# Fitting a nanobody to the helices of a DUF5667 protein

Let's begin with a phenylalanine. It sits on a helix near the end of our target, a DUF5667 domain-containing protein from an Acidobacteriota bacterium, at a site where leucines mingle with charged side chains. Our binder is a nanobody.

The target sequence: MKRLLLIPLLCSVSFGAPADKKDSPEQQSAARIEELKQKVARDSEKDLCIDSAELVRELVEEFDFRMSATKLEAAQQALTDIGTYADKARDGAKNTHHKLKQAELTLHKASRRLADIAQSSAVENRAAIMAIVKRIEAADDEVLNQLFKH

The starting nanobody: QVQLVESGGGLVQAGGSLRLACIASGRTSIIVIIAWFRQAPGKEREFVAAIKWGTGGTYYGESVKGRFTISRDNAKNTVYLQMNRLKPEDTAVYFCAARVPTPDDDDPGNYFRFWGQGTQVTVSS

The predicted pose of the binder on its target:
Amino acid sequence: MKRLLLIPLLCSVSFGAPADKKDSPEQQSAARIEELKQKVARDSEKDLCIDSAELVRELVEEFDFRMSATKLEAAQQALTDIGTYADKARDGAKNTHHKLKQAELTLHKASRRLADIAQSSAVENRAAIMAIVKRIEAADDEVLNQLFKH
Amino acid sequence: QVQLVESGGGLVQAGGSLRLACIASGRTSIIVIIAWFRQAPGKEREFVAAIKWGTGGTYYGESVKGRFTISRDNAKNTVYLQMNRLKPEDTAVYFCAARVPTPDDDDPGNYFRFWGQGTQVTVSS
Repeated sequence: MKRLLLIPLLCSVSFGAPADKKDSPEQQSAARIEELKQKVARDSEKDLCIDSAELVRELVEEFDFRMSATKLEAAQQALTDIGTYADKARDGAKNTHHKLKQAELTLHKASRRLADIAQSSAVENRAAIMAIVKRIEAADDEVLNQLFKH
Repeated sequence: QVQLVESGGGLVQAGGSLRLACIASGRTSIIVIIAWFRQAPGKEREFVAAIKWGTGGTYYGESVKGRFTISRDNAKNTVYLQMNRLKPEDTAVYFCAARVPTPDDDDPGNYFRFWGQGTQVTVSS
């Protein structure tokens, strides 16, 4: 199993404000991720694909944030989770016709976003990130197979 | 923003072949999928084949799998549909369509945003 290598710190990240008018992007993303994980945990076959796809999209942004903040353990967990929920979206696609166009749009955007993050990352991290991109792409391909079958 | 023009339709006897072309122009760099659909009189539009613009992955409707081949010439911004072993039930108007996602693309009803005018394929028995 490949391990995520240390990523050089990028110093241009904006910081969230203390206790002011709105939650930081980190807090908003973490709240949405927890909400989506709870939904996926309770999902029927109908909703598993679309809800897992939405979680994948949110986890890609969590990964980018944690990488930029040099929170490498959390970044590795987010990357692992992306793969897990991409696989759930792929498996869920086989058992539903519900919201397959929406799931495809979401998975495609997530794969492109994560591929862009890989390209801007340190060379030693690109292979690990691209391996997860391929799992999102495999989920997108399964959704396309089901979408164009029906 | 994206314009699609089909060509290559016509009359052919059963068992024959035709090659359709879908020529894309305009902002072609934002296309992610080109697909072919067909519609016979009185029938609903049917998916035929699709190709991913970047990776070249291909998808086929069950009724055409093994007989039709979709391909792309990136230099010409053209997608081809090679149709072999044509049957009378392949008779239809054939349309190409482009999927172009936008940042606010939440509407699955507009999944393919751009469409050609269509080209008639008629297969006589």

Every structure and outcome here is a computed prediction, untested by experiment. Numbering runs sequentially along each chain and follows no antibody scheme.

At the outset, the nanobody's framework residue F47 and its CDR2 and CDR3 loops surround that phenylalanine, the target's F148. CDR3 also lies along the target helix from K101 to K109, while V32 in CDR1 meets the target's H108. Each variant makes one swap in the nanobody and is compared with the incumbent, the best design so far.

## 1. F112Q

F112Q, in CDR3, is predicted to destabilize the complex severely. In the incumbent, F112 rests against the target's F148; with glutamine, no reliable binding arrangement emerges. A polar amide is probably a poor substitute for an aromatic ring beside another ring.

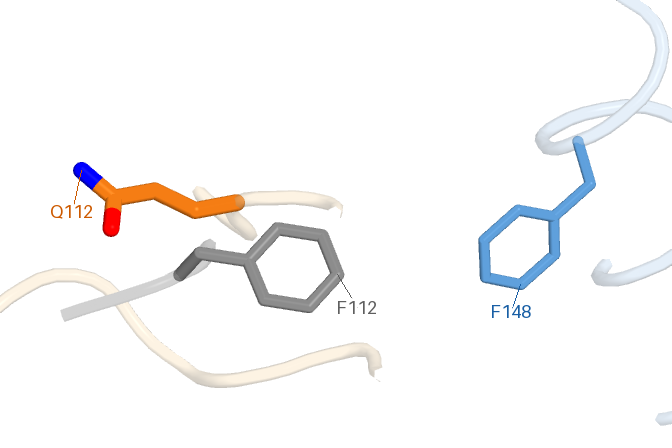
F112Q beside the target's F148, with the old side chain gray, the new one orange and target residues blue. In every panel, a dashed line is a polar contact in that particular model; the discussion ignores those that don't recur across predictions.

## 2. I33N

Moving to CDR1, we find I33N is also predicted to destabilize the complex greatly. Isoleucine makes a hydrophobic contact with the target's L144, whereas the asparagine variant cannot be placed with confidence. Asparagine is similar in size, which points to its polarity as the problem.

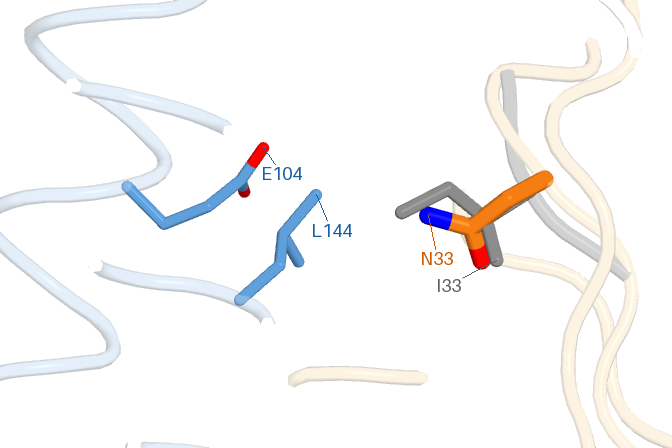
I33N laid onto the incumbent's pose, with the target's E104 and L144.

## 3. D105Y

The CDR3 swap D105Y is predicted to stabilize the complex. The aspartate lies against the target's L105, yet the tyrosine makes no lasting contact. The nanobody's D106 takes over at that leucine, and its P103 loses a backbone hydrogen bond to the target's K109. The benefit may come from the loop resettling. This variant becomes the incumbent.

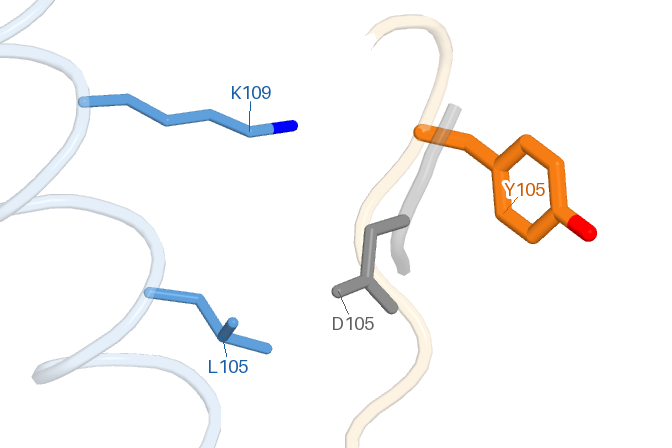
D105Y with the target's L105 and K109.

## 4. Y111A

With Y111A, further along CDR3, the prediction is a much less stable complex. The tyrosine nestles among the target's K101, E104, L105 and L147 and hydrogen-bonds to E104. Alanine has neither ring nor hydroxyl, plausibly explaining why the variant finds no convincing fit.

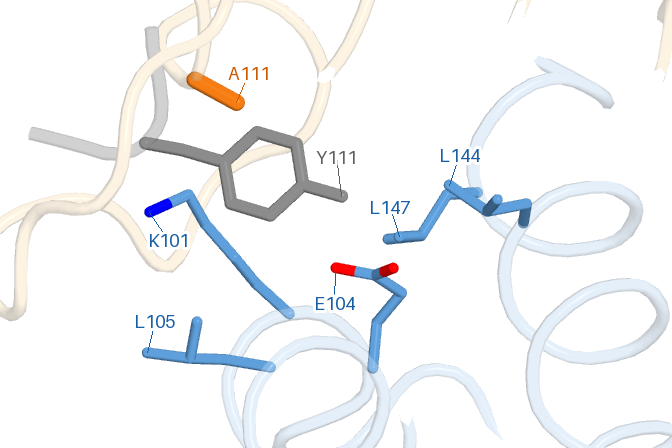
Y111A among the target's K101, E104, L105, L144 and L147.

## 5. I34V

I34V, in CDR1, leaves predicted stability essentially unchanged. Neither side chain keeps a contact with the target, so removing one carbon seems to matter little. The nanobody's P108 picks up a contact with the target's Q102, without evident benefit. We keep isoleucine.

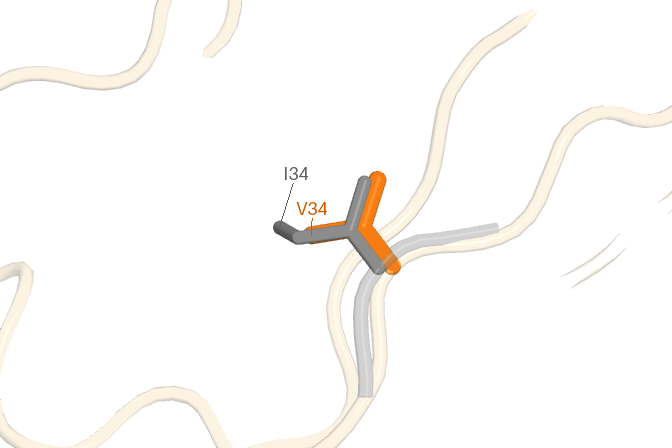
I34V, with no target residue near enough to draw.

## 6. K52Y

In CDR2, K52Y is predicted to destabilize the complex sharply. Lysine does double duty here: its charged tip forms a salt bridge with the target's D141, and its chain leans on L144. With tyrosine, the placement becomes uncertain. Lost charge and added bulk could both contribute.

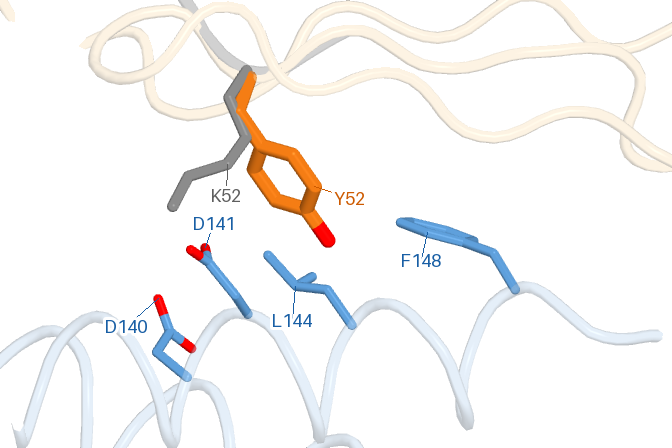
K52Y laid onto the incumbent's pose, near the target's D140, D141, L144 and F148.

## 7. Y111F

Y111F removes just a hydroxyl, and it is predicted to destabilize the complex heavily. The ring remains, but it cannot make tyrosine's hydrogen bond to the target's E104, and no dependable arrangement is found. That suggests hydrophobic bulk alone is insufficient here.

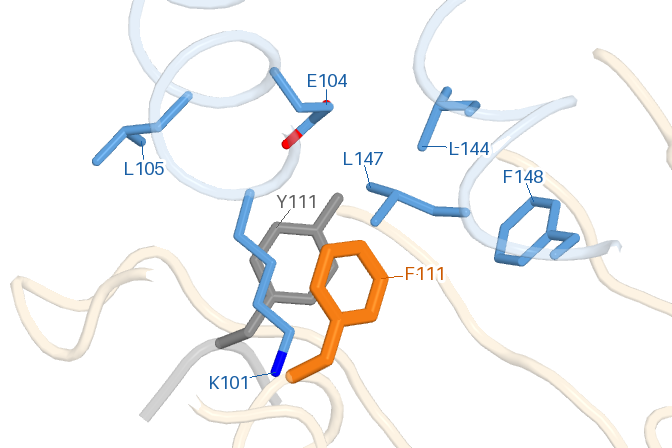
Y111F with the target's K101, E104, L105, L144, L147 and F148.

## 8. D107L

A large predicted loss of stability follows D107L, in CDR3. The aspartate only grazes the target's L105, yet the leucine variant has no trustworthy fit. The contacts don't explain this; perhaps aspartate helps shape the loop.

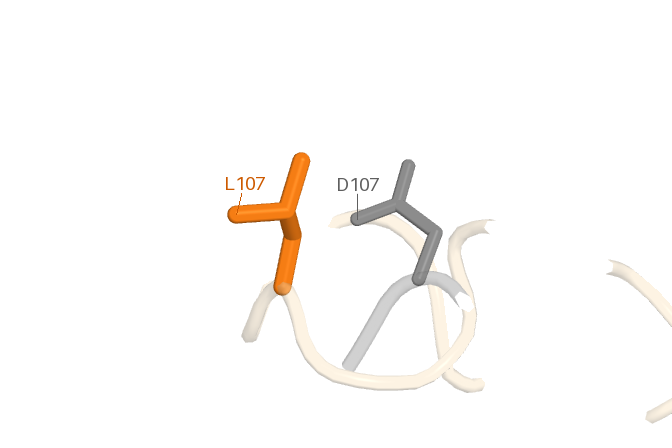
D107L laid onto the incumbent's pose, with no target residue near enough to draw.

## 9. R99L

R99L, at the base of CDR3, is predicted to destabilize the complex drastically. Arginine forms a salt bridge with the target's E104 and lies against L105. Leucine is shorter and uncharged, so it probably leaves the glutamate short of a partner. The variant's position on the target is unresolved.

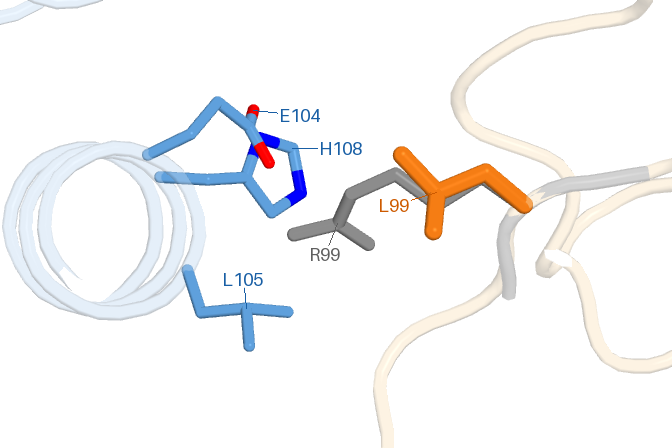
R99L laid onto the incumbent's pose, with the target's E104, L105 and H108.

## 10. A50E

For A50E, in CDR2, the complex is predicted to be far less stable. Alanine's methyl group sits against the target's F148. Glutamate would likely push a larger, charged group into that nonpolar spot, and no credible fit results.

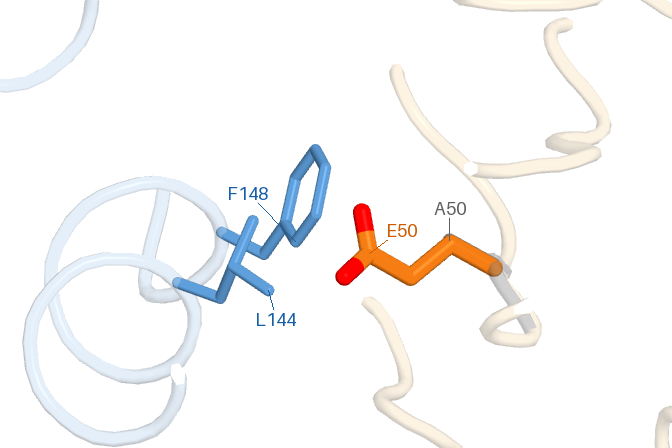
A50E laid onto the incumbent's pose, beside the target's L144 and F148.

## 11. Y111Q

Y111Q is predicted to destabilize the complex profoundly. Glutamine could in principle hydrogen-bond to the target's E104, but it lacks tyrosine's broad face for L105 and L147, and the variant cannot be reliably positioned. Taken with alanine and phenylalanine, this suggests the position needs ring and hydroxyl together.

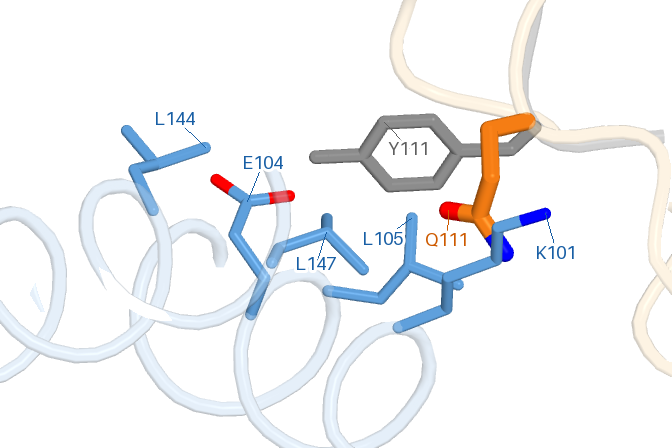
Y111Q laid onto the incumbent's pose, among the target's K101, E104, L105, L144 and L147.

## 12. D106V

The CDR3 swap D106V makes no appreciable difference to predicted stability. Aspartate touches the target's L105 and forms a salt bridge with K109. Valine gives up the bridge but contacts both Q102 and L105, so the gain may offset the loss. The incumbent keeps its aspartate.

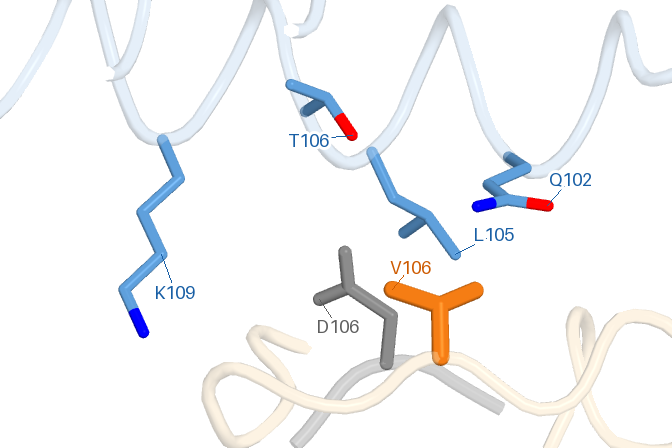
D106V with the target's Q102, L105, T106 and K109.

## 13. I33W

Back in CDR1, I33W is predicted to destabilize the complex substantially. Isoleucine's contact with the target's L144 gives way to an uncertain arrangement. Tryptophan is hydrophobic but presumably too large. Remembering asparagine, we can infer that both size and polarity matter here.

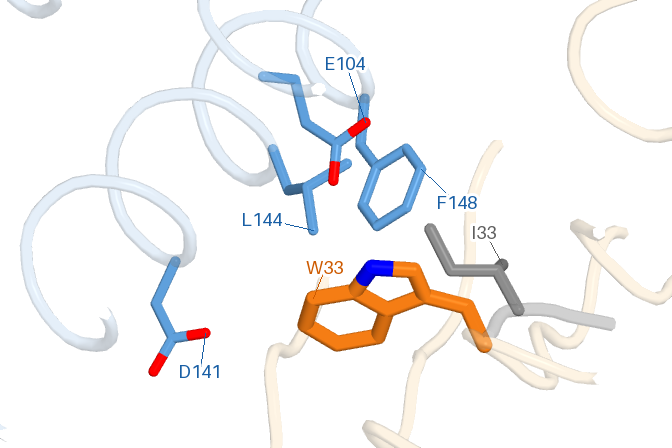
I33W near the target's E104, D141, L144 and F148.

## 14. D107E

Although D107E preserves the charge, it is predicted to destabilize the complex severely. Aspartate's faint brush with the target's L105 hardly accounts for a variant with no reliable fit. Since leucine fares similarly, the loop may depend on aspartate's particular geometry.

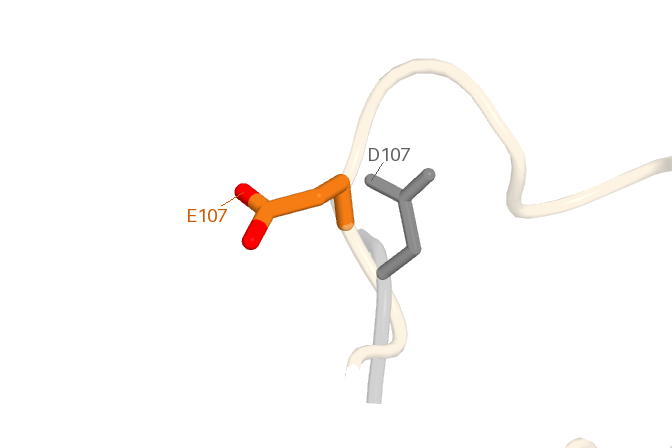
D107E laid onto the incumbent's pose, with no target residue near enough to draw.

## 15. Y59K

Y59K, in CDR2, brings a steep fall in predicted stability. Tyrosine spreads across the target's L144, N145 and F148. A slender, charged lysine probably cannot cover that patch, and the variant is not placed convincingly.

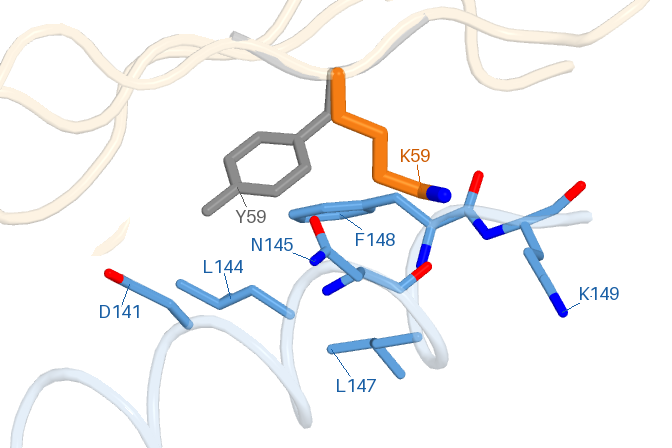
Y59K laid onto the incumbent's pose, with target residues including L144, N145 and F148.

## 16. R99K

R99K is predicted to destabilize the complex, though less than leucine does at this position. Lysine keeps the salt bridge to the target's E104 but loses arginine's contact with L105. Charge seems to do much of the work, with arginine's longer reach and flat tip adding something further.

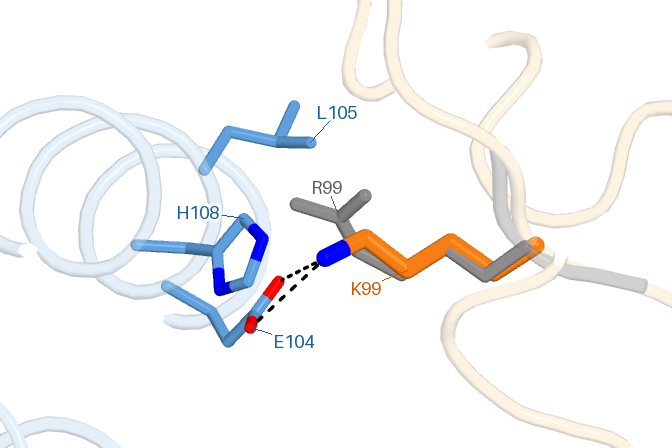
R99K with the target's E104, L105 and H108.

## 17. G57I

In CDR2, G57I is predicted to stabilize the complex. Glycine has no persistent contact, and isoleucine only skims the target's D141. The nanobody's P108 gains a contact with the target's Q102, but that also happens with I34V, so the contacts offer little explanation. Replacing a flexible glycine may steady the loop. The swap joins D105Y in the incumbent.

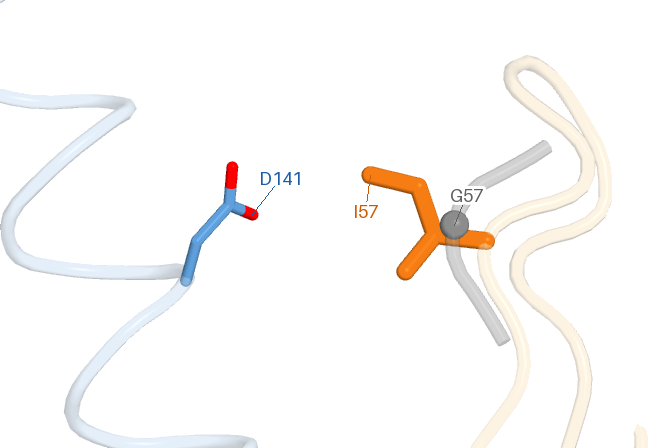
G57I beside the target's D141.

## 18. P101D

P101D, in CDR3, is predicted to stabilize the complex greatly. Proline and aspartate alike make only glancing contact with the target's H108, but the nanobody's Y105 gains a backbone hydrogen bond to the target's K109. Removing proline may let the loop adjust, and a negative charge may suit this basic stretch of helix. We carry the swap forward.

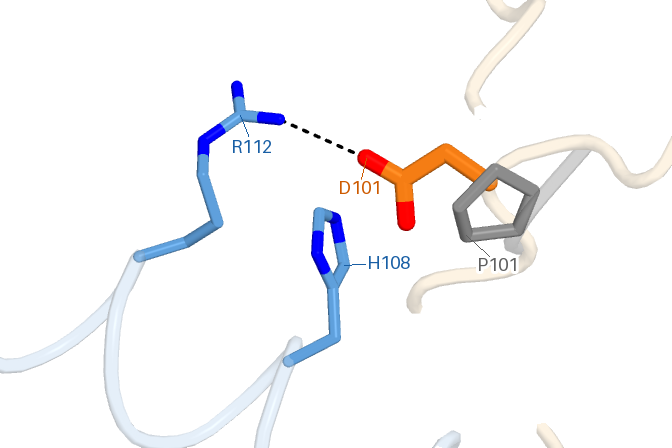
P101D with the target's H108 and R112.

## What this target wants

The best design combines D105Y, G57I and P101D. Its interface is modelled with confidence, and the complex is predicted to be far more stable than at the start.

The final nanobody: QVQLVESGGGLVQAGGSLRLACIASGRTSIIVIIAWFRQAPGKEREFVAAIKWGTGITYYGESVKGRFTISRDNAKNTVYLQMNRLKPEDTAVYFCAARVDTPDYDDPGNYFRFWGQGTQVTVSS

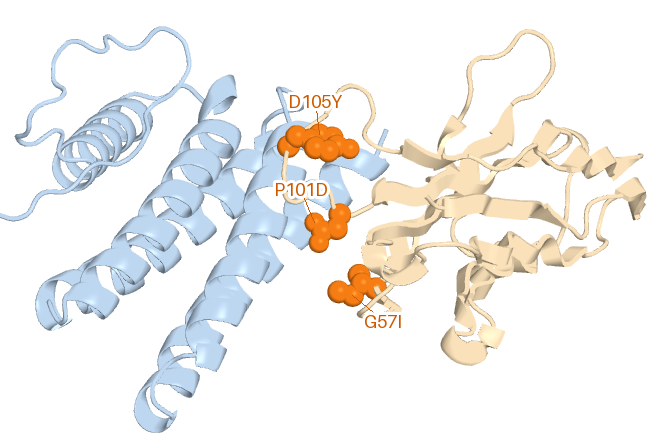
The whole final complex, with the target pale blue, the nanobody pale orange and side chains that differ from the start as orange spheres.

Around the target's L144 and F148, the predictions favor a closely fitted hydrophobic surface: aromatic rings at nanobody positions 59 and 112, a small alanine at 50 and a medium-sized isoleucine at 33. The nanobody's F47 and V32 also remain in the interface, though neither is varied.

The target's acidic residues call for specific partners. The predictions favor the nanobody's K52 opposite D141, and both R99 and Y111 at E104, with the tyrosine supplying a ring as well as a hydroxyl.

The room for improvement lies at positions with light contact or none, where the predictions favor I57, D101 and Y105 in the nanobody. In the final model, its T102 and Y105 make backbone hydrogen bonds with the target's K109, while D106 supplies a salt bridge that valine can forgo in the earlier design.

The predictions argue against polar or oversized replacements in the hydrophobic patch, and against removing the partners of the target's E104 and D141. They also favor leaving the nanobody's D107 alone: a residue can have little contact with the target and still be hard to replace.